# Designing a minibinder against an Apilactobacillus ImmA/IrrE family metallo-endopeptidase

Target, an ImmA/IrrE family metallo-endopeptidase from Apilactobacillus: MGIDFKISIVKNLFEGTNKVLGFSDYANSVIKLESNQDKQNKLQTLVHEITHIILWNTGYDDLNANEQLIVAFGNVLYQVLKDNNLSEIVESK

Starting minibinder: MSIREALEDLMRRLLAGLEDERLRERVRRAMEEGLRRMESYPDDAPIRIPEPEKPITGPDDQLVFLMGVLGLNVRNIIAVVFNN

The predicted pose of the binder on its target:
């Protein structure tokens, strides 16, 4: 059965004593993102957190060979959204 | 440009970097299926990580699954980032 993760935007996000930009709480099925980061970083952070959840669930915790594609997903997605004014579509929800 | 056309442009840019044609086609199909399934889900859904249809047995399988999951969730990823 699949898993659903809720997203929580948090000010001053910590994982233990370490201030972080993103953190996945598997016990509560929540992805937490630091609110004080720009939208491009927030997108990249969210994509990386989703990637980590998948690595964890599939038994592989290293994507060295494919890391560039994952980084490119976040960067290219952000660029496509800016180039096409897709923020208006999101705001209409 | 429609959101679908923009997401197809995304796929073209991402897949251009994959030299392995078989893997590239597998990733393309997974992303397209993810996008198709995304259209049938509510806009305010959580991030969904479905059960793999078959066991993940290596990094290629993992990449294909990951890209399908990103495709399934791309609208909600956008919403989280741009509405918060």
């Amino acid at each position: 059965m699949g898993i659903d993760f809720k997203i929580s935007i948090v000010k001053n996000l910590f994982e233990g004593t370490n201030k972080v930009l993103g953190f996945s709480d598997y016990a509560n099925s929540v992805i937490k993102l630091e609110s004080n980061q720009d939208k491009q970083n927030k997108l990249q952070t969210l994509v990386h957190e989703i990637t980590h959840i998948i690595l964890w669930n599939t038994g592989y915790d290293d994507l060295n060979a494919n890391e560039q594609l994952i980084v490119a997903f976040g960067n290219v997605l952000y660029q496509v959204l800016k180039d096409n004014n897709l923020s208006e579509i999101v705001e209409s929800k | 440009m429609s959101i679908r056309e923009a997401l197809e442009d995304l796929m073209r840019r991402l897949l251009a970097g994959l030299e392995d044609e078989r893997l590239r086609e597998r990733v393309r199909r997974a992303m397209e299926e993810g996008l198709r399934r995304m259209e049938s889900y509510p806009d305010d859904a959580p991030i969904r990580i479905p059960e793999p249809e078959k066991p993940i047995t290596g990094p290629d399988d993992q990449l294909v699954f990951l890209m399908g999951v990103l495709g399934l969730n791309v609208r909600n990823i956008i919403a989280v980032v741009f509405n918060n």

All structures and binding outcomes here are computed predictions, and none has been measured.

1. With the starting design as the baseline, L18S plus I49Y lowers predicted affinity. On the binder's strand, Tyr49 keeps the backbone hydrogen bond to target Ile3 and adds hydrogen bonds to target Ile54 and Asn57, but gives up the isoleucine's packing against target Phe5. In a binder loop, Ser18 loses the leucine's light contact with target Leu69. The new polar bonds may not repay the lost hydrophobic contact, though either mutation could be responsible. The starting design remains the parent, meaning the best design so far.

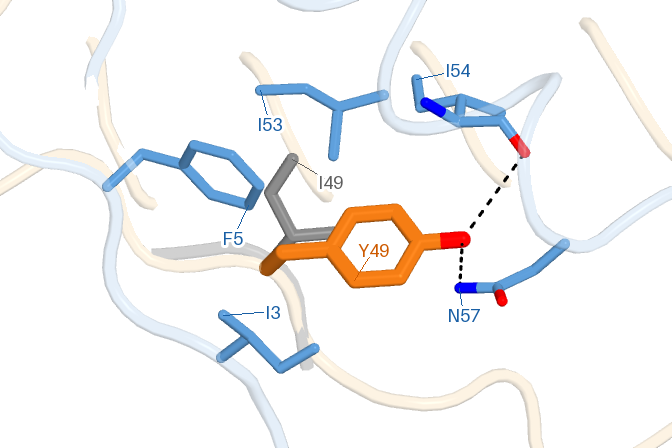
I49Y beside target Phe5, Ile54 and Asn57, with the old side chain gray, the new one orange and target residues blue. Each close-up shows one of several predicted models, with close polar atoms joined by dashes; a bond that most other predictions lack is treated as absent in the text.

2. For predicted binding, the combination of I3Y, T57W and P59Y is inconsequential. Position 3, in the binder's first helix, trades target Ile89 for Leu86. The loop residue Trp57 only grazes target Tyr60, while Tyr59, in the binder's third helix, rests against target Asp62 instead of brushing Asn66. These aromatic rings seem to rearrange contacts without a net gain, and the parent stays.

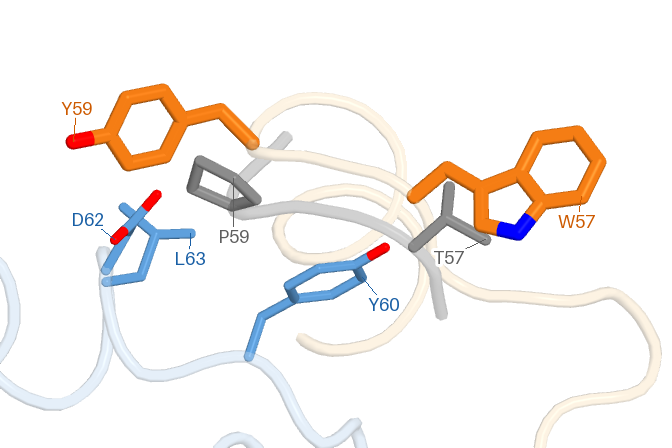
P59Y and T57W with target Tyr60, Asp62 and Leu63.

3. Computationally, the mutant carrying F82A, N83E and N84D binds comparably to the parent. At the binder's C-terminal end, Phe82 lies against target Lys39, Tyr78 and Leu81, whereas Ala82 meets target Leu86 and Val90. Binder Asp84 loses the asparagine's contacts with target Ile9 and Lys42, and both new acids only skim target lysines. This end appears tolerant, but the mutations are not kept.

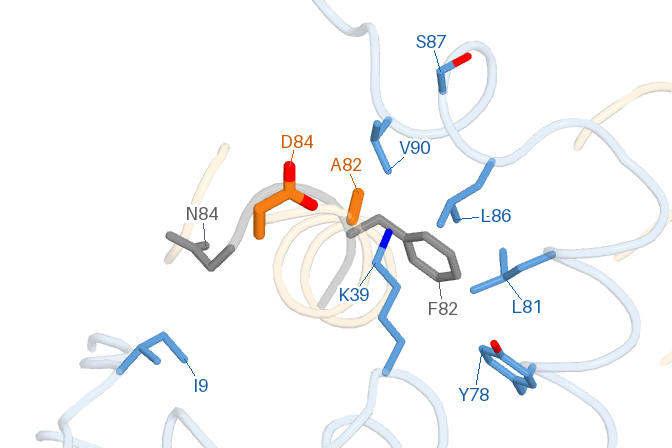
F82A and N84D among target Ile9, Lys39, Tyr78, Leu81, Leu86 and Val90.

4. So here's the deal with the L14F and I47Q mutant: it is predicted to bind far worse. It has no reliable bound structure, so only the parent's contacts can guide us. There, Leu14 on the binder's first helix fits among target Leu69, Ala72, Phe73 and Val76, and Ile47 on the binder's strand meets target Ile7 and Ile50. A ring could crowd the first site, and a polar amide could be costly to bury in the second. We cannot separate the two, and both are dropped.

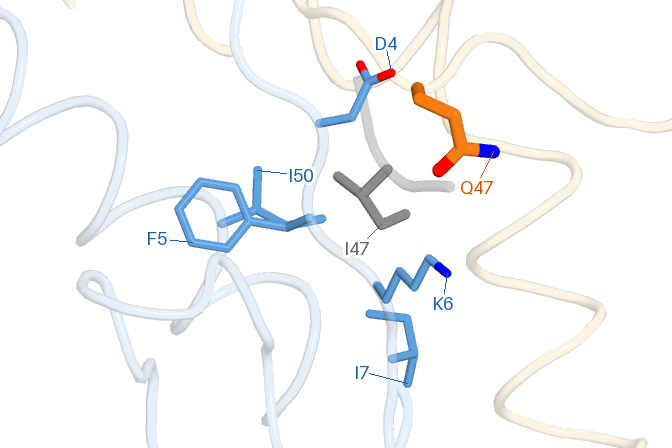
I47Q overlaid on the parent's pose, with target Phe5, Ile7 and Ile50.

5. The binder is altered by M1Q and V69L, and its modelled grip stays as it was. At the binder's N-terminus, Gln1 replaces the methionine's packing on target Asn84 with several glancing contacts. On the binder's third helix, Leu69 sits against target Ile54 just as valine does, which suggests room for a slightly larger aliphatic group. The parent is unchanged.

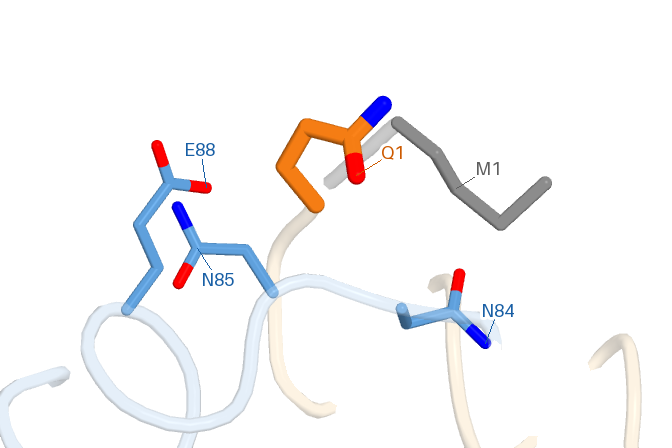
M1Q near target Asn84, Asn85 and Glu88.

6. Relative to the parent, the set A6E, R48E and L66P sharply lowers predicted affinity, and the mutant cannot be placed on the target with confidence. In the parent, binder Ala6 and Arg48 hardly reach the target, but Leu66 on the third helix nestles against target Thr51, Ile54 and Ile70. Proline lacks the backbone NH that a helix needs and would also shed much of that packing. It is the likeliest culprit, although it is not tested alone. None of the three is kept.

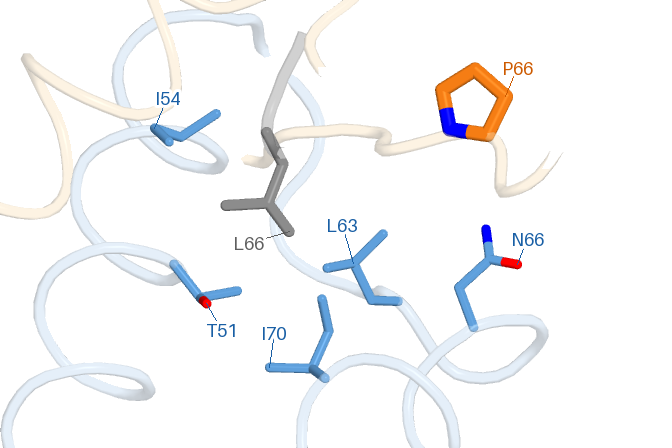
L66P overlaid on the parent's pose, with target Thr51, Ile54 and Ile70.

7. For binding to the target, I47V with L63I is predicted to make little difference. Binder Val47 retains the backbone bond to target Phe5 and the packing on target Ile7 and Ile50. On the binder's third helix, Ile63 still meets target Asn66 and Leu69. Both swaps preserve aliphatic character, which probably explains the tolerance. The parent stands.

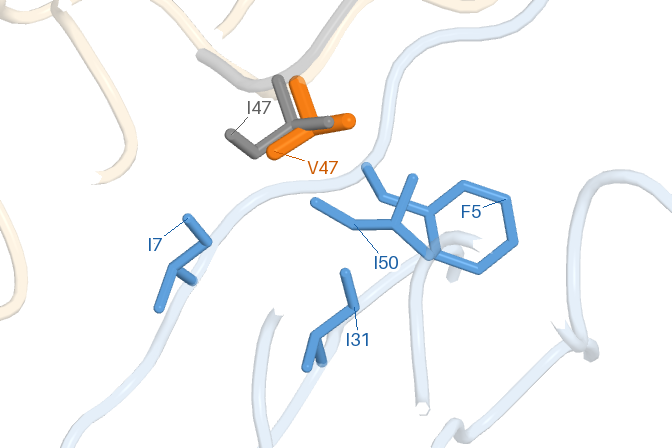
I47V with target Phe5, Ile7, Ile31 and Ile50.

8. Computationally, the binder carrying D43L and P46T binds more favorably than the parent. In a binder loop, Asp43 has no lasting target contact, whereas Leu43 finds a hydrophobic partner in target Val90. On the binder's strand, Thr46 keeps the proline's contact with target Asp4 but not Lys6, and neighboring binder Ala45 gains a backbone hydrogen bond to target Ile7. Threonine suits a strand better than proline and may let the pairing extend. Either mutation could supply the gain, and both pass into the new parent.

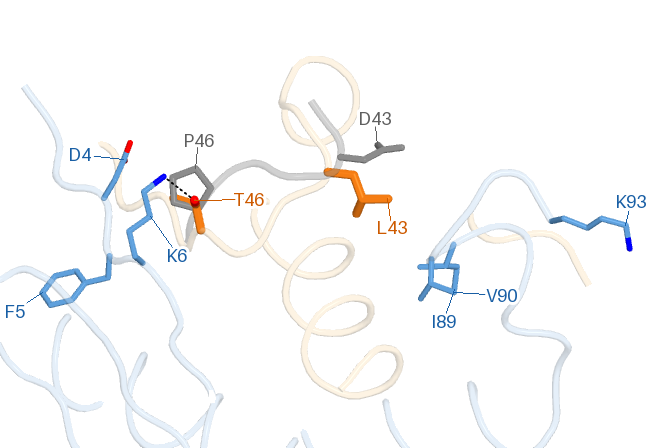
P46T and D43L with target Asp4, Lys6 and Val90.

9. Here is how the L10A, I78P and F82W mutant fares: it is expected to bind far worse, with no trustworthy model of the complex. In the parent, binder Leu10 covers target Phe73, Val76 and Leu77, binder Ile78 meets target Leu77, Leu81 and Ile89, and binder Phe82 also leans on target Leu81. Alanine could leave a cavity, proline could distort the third helix, and tryptophan could be too bulky. The blame cannot be divided, and all three are discarded.

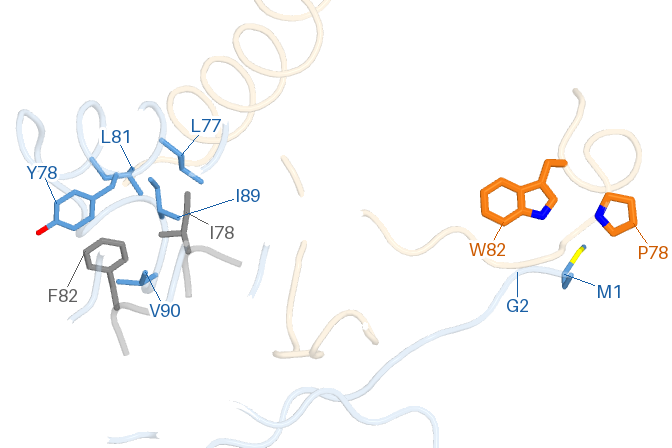
F82W and I78P overlaid on the parent's pose, with target Leu77, Tyr78, Leu81 and Ile89.

10. The binder receives S2H and Q62R, and its predicted hold is about the same. Binder position 2 stays clear of the target. On the third helix, Arg62 keeps the glutamine's packing on target Leu55 and Tyr60, but exchanges hydrogen bonds to target Thr58 and Tyr60 for a hydrogen bond and a salt bridge to target Asp62. This looks like an even trade of polar interactions, and the parent is retained.

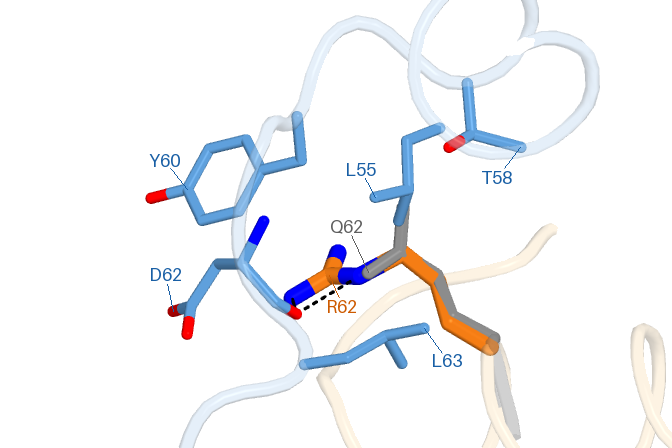
Q62R with target Leu55, Thr58, Tyr60 and Asp62.

11. With the parent as the baseline, V81K lowers computed affinity. Val81, late in the binder's third helix, packs against target Lys39, Lys42 and Leu43, while Lys81 only brushes target Lys39 and Leu43. Valine can lie along the nonpolar stems of lysines, but another lysine brings like charges together. Lost packing and repulsion plausibly both contribute, and valine stays.

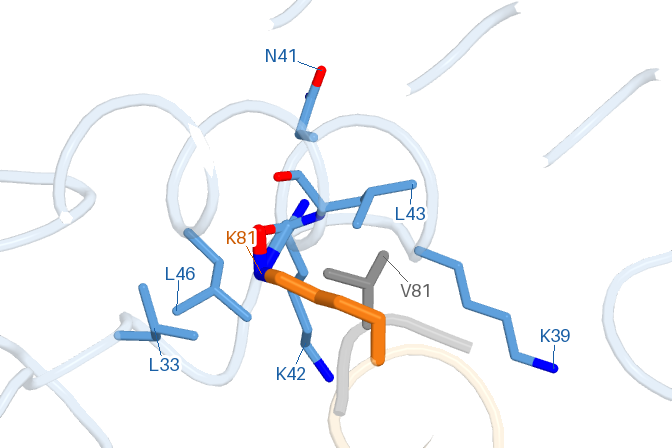
V81K among target Lys39, Lys42 and Leu43.

12. For modelled binding, D9E is inconsequential. On the binder's first helix, aspartate and glutamate alike make only marginal contact with target Val80. The longer side chain keeps the same charge and apparently finds nothing new to engage, and it is not adopted.

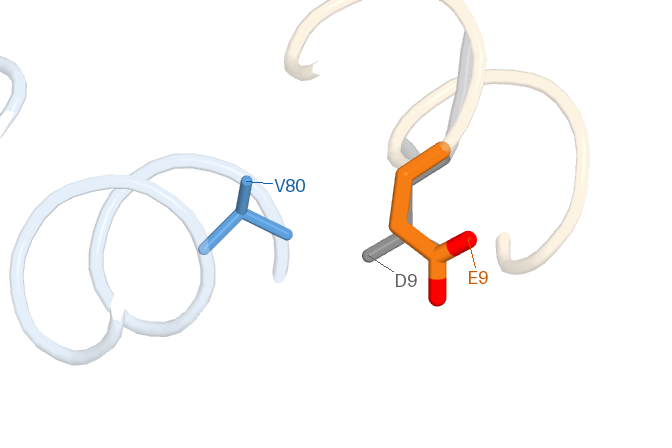
D9E beside target Val80.

13. In the computation, the binder carrying G71M compares favorably with the parent. Gly71 on the binder's third helix has no stable target contact, whereas Met71 reaches target Phe73. Nearby, binder Met67 and Leu70 gain packing on target Ile70 and Ile54, respectively. This mutation is tested alone, so it earns the credit. Methionine probably fills space beside the aromatic ring, and it also favors a helix more than glycine does. The mutant becomes the parent.

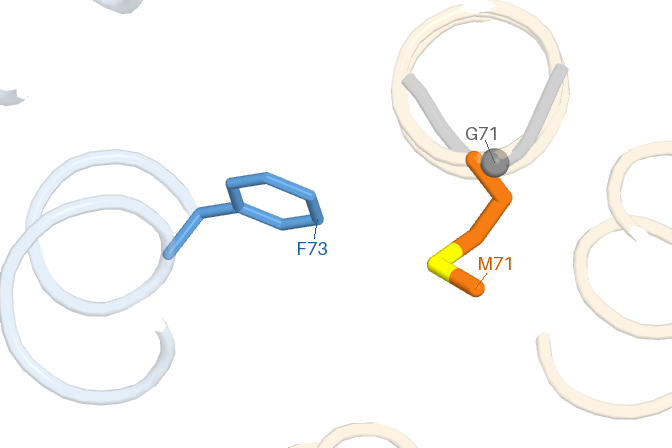
G71M beside target Phe73.

14. So here's the deal with I3L, L18I and G58S: together they are predicted to bind the target better. The direct contacts explain little. Binder Leu3 gives up packing on target Ile89, binder Ile18 keeps target Leu69, and the loop residue Ser58 just grazes target Tyr60. Around that loop, however, binder Ile56 gains packing on target Tyr60, and binder Pro59 and Gln62 gain hydrogen bonds to target Asn66 and Asp62. Replacing a flexible glycine may settle this segment, though that is not tested separately. All three mutations carry forward.

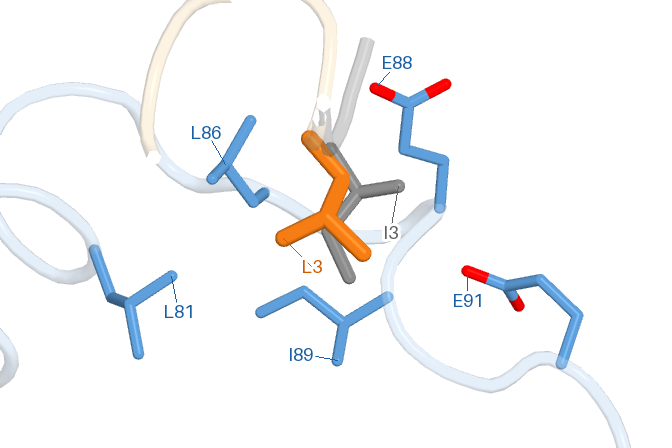
I3L with target Leu81, Leu86 and Ile89.

15. The binder is altered by R48Q and E51K, and its predicted grip loosens. On the binder's strand, Gln48 packs on target Asp4, which the arginine only brushes, while binder Thr46 loses that contact. In the following loop, Lys51 still touches target Met1 but lacks the glutamate's hydrogen bond to its backbone. Losing that bond, or the positive charge near target Asp4, could account for the decline. Neither mutation is kept.

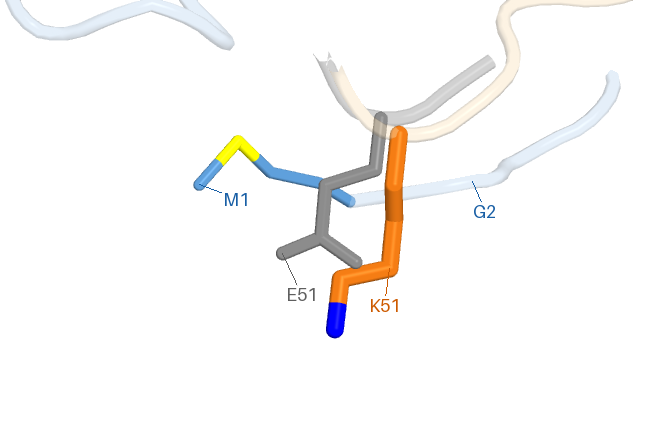
E51K with target Met1 and Gly2.

16. Against the parent, P52V reduces expected affinity. This binder loop position hardly meets the target, with proline skimming target Thr58 and valine target Asn57. Contacts shift farther along the chain: some appear, but binder Ile56 loses its packing on target Tyr60, and binder Pro59 and Gln62 lose hydrogen bonds to target Asn66 and Tyr60. Proline's rigidity may hold the loop in a useful shape, and it remains in the parent.

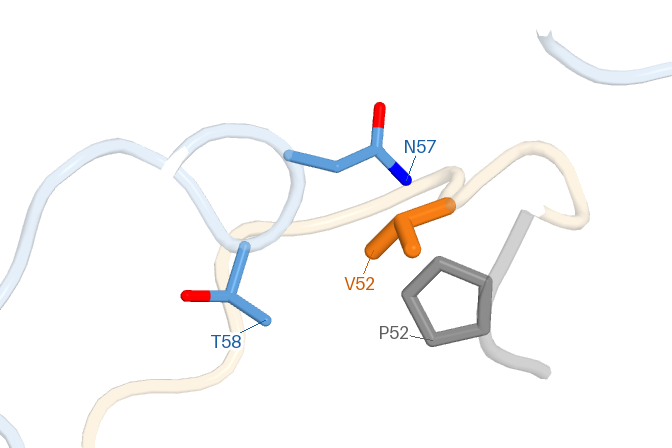
P52V near target Asn57 and Thr58.

17. For predicted binding, L7V with V69L is harmful. On the binder's first helix, Leu7 lightly touches target Leu77, and the shorter Val7 no longer does. Binder Leu69 keeps the valine's contact with target Ile54. Since V69L is tolerated in mutant 5, suspicion falls on L7V, perhaps through looser packing of the first helix. The parent differs between those tests, however, so this is tentative. Both mutations are dropped.

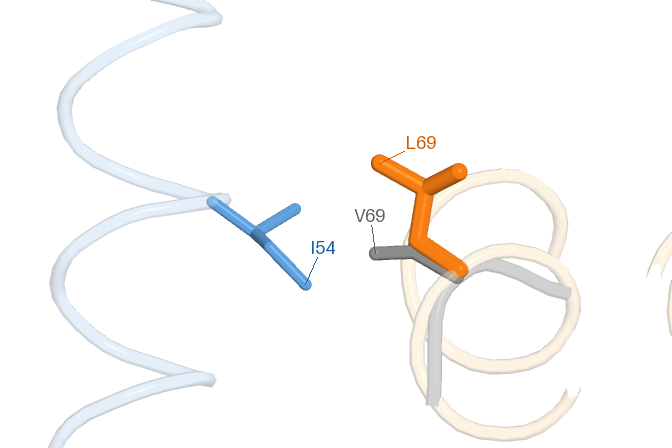
V69L beside target Ile54.

18. Computationally, the mutant carrying L14I, A45F and N83S binds less favorably than the parent. Binder Ile14 retains target Ala72 and Phe73 but loses Val76. Binder Phe45 keeps the backbone bond to target Ile7 and adds packing there, while binder Ser83 loses the asparagine's hydrogen bond to target Val90. A preference for leucine's shape at position 14 would also fit mutant 4, but neither mutant isolates it. The parent stays.

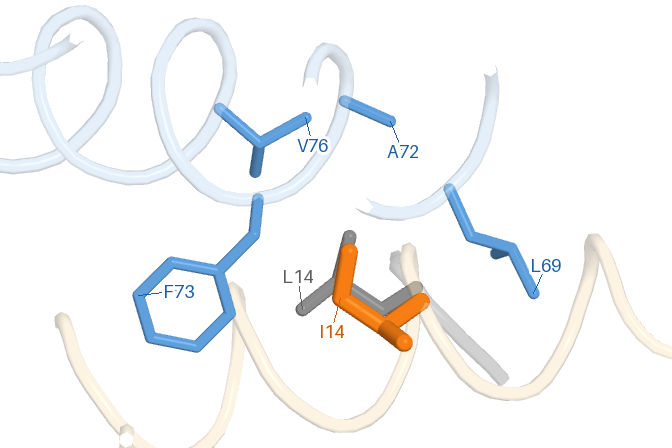
L14I with target Leu69, Ala72, Phe73 and Val76.

19. Here is how the A6R and L63I mutant fares: it is predicted to bind worse. Binder Ala6 only grazes the target, whereas Arg6 hydrogen-bonds to the backbone of target Val80 and packs on target Asn84, a contact that binder Met1 loses. Binder Ile63 keeps the leucine's partners, yet nearby Pro59 and Gln62 lose hydrogen bonds to target Asn66 and Asp62. L63I is tolerated in mutant 7, which points toward the bulky arginine, although that earlier parent lacks these bonds. Neither mutation is adopted.

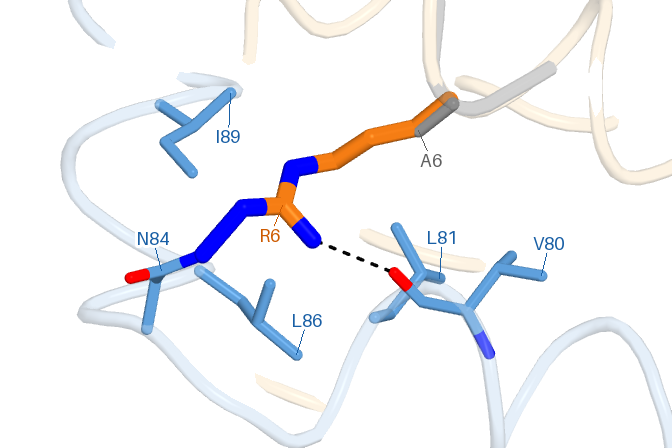
A6R with target Val80, Leu81 and Asn84.

The best design overall is mutant 14, which carries I3L, L18I, D43L, P46T, G58S and G71M. It is predicted to bind far better than the start, and its interface is modelled with confidence.

Final sequence: MSLREALEDLMRRLLAGIEDERLRERVRRAMEEGLRRMESYPLDATIRIPEPEKPITSPDDQLVFLMGVLMLNVRNIIAVVFNN

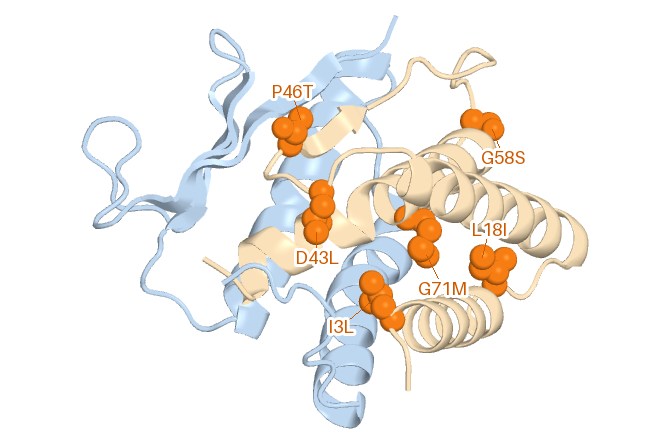
The whole final complex, with the target pale blue, the binder pale orange and side chains that differ from the start as orange spheres.

For this target, the predictions favor a broad hydrophobic face set against its helices. On the binder's third helix, Leu66, Leu70, Val74, Ile77 and Ile78 cover a surface that includes target Ile50, Ile54, Phe73 and Leu77. On the binder's first helix, Leu10 and Leu14 close around target Phe73 and Val76. Single mutations support methionine over glycine at binder position 71, and valine over lysine at position 81, beside the target's lysines.

The predictions also favor a binder strand that pairs, backbone to backbone, with target Ile3, Phe5 and Ile7. It does best with aliphatic side chains at binder positions 47 and 49, and with Thr46 and Leu43 taken together. Between the strand and the core of the third helix, the favored binder keeps Glu51 as a hydrogen-bond acceptor, Pro52 in the loop, and a long polar residue at position 62.

The changes to avoid, as far as the predictions show, are positive charge at binder position 81 and valine in place of Pro52. With less certainty, because they come bundled with other mutations, the same goes for proline within the body of the third helix, polar groups at positions 47 and 49, and shrinking or reshaping the leucines of the first helix. An added hydrogen bond or salt bridge does not by itself promise better predicted binding, so weigh each against the contacts it displaces.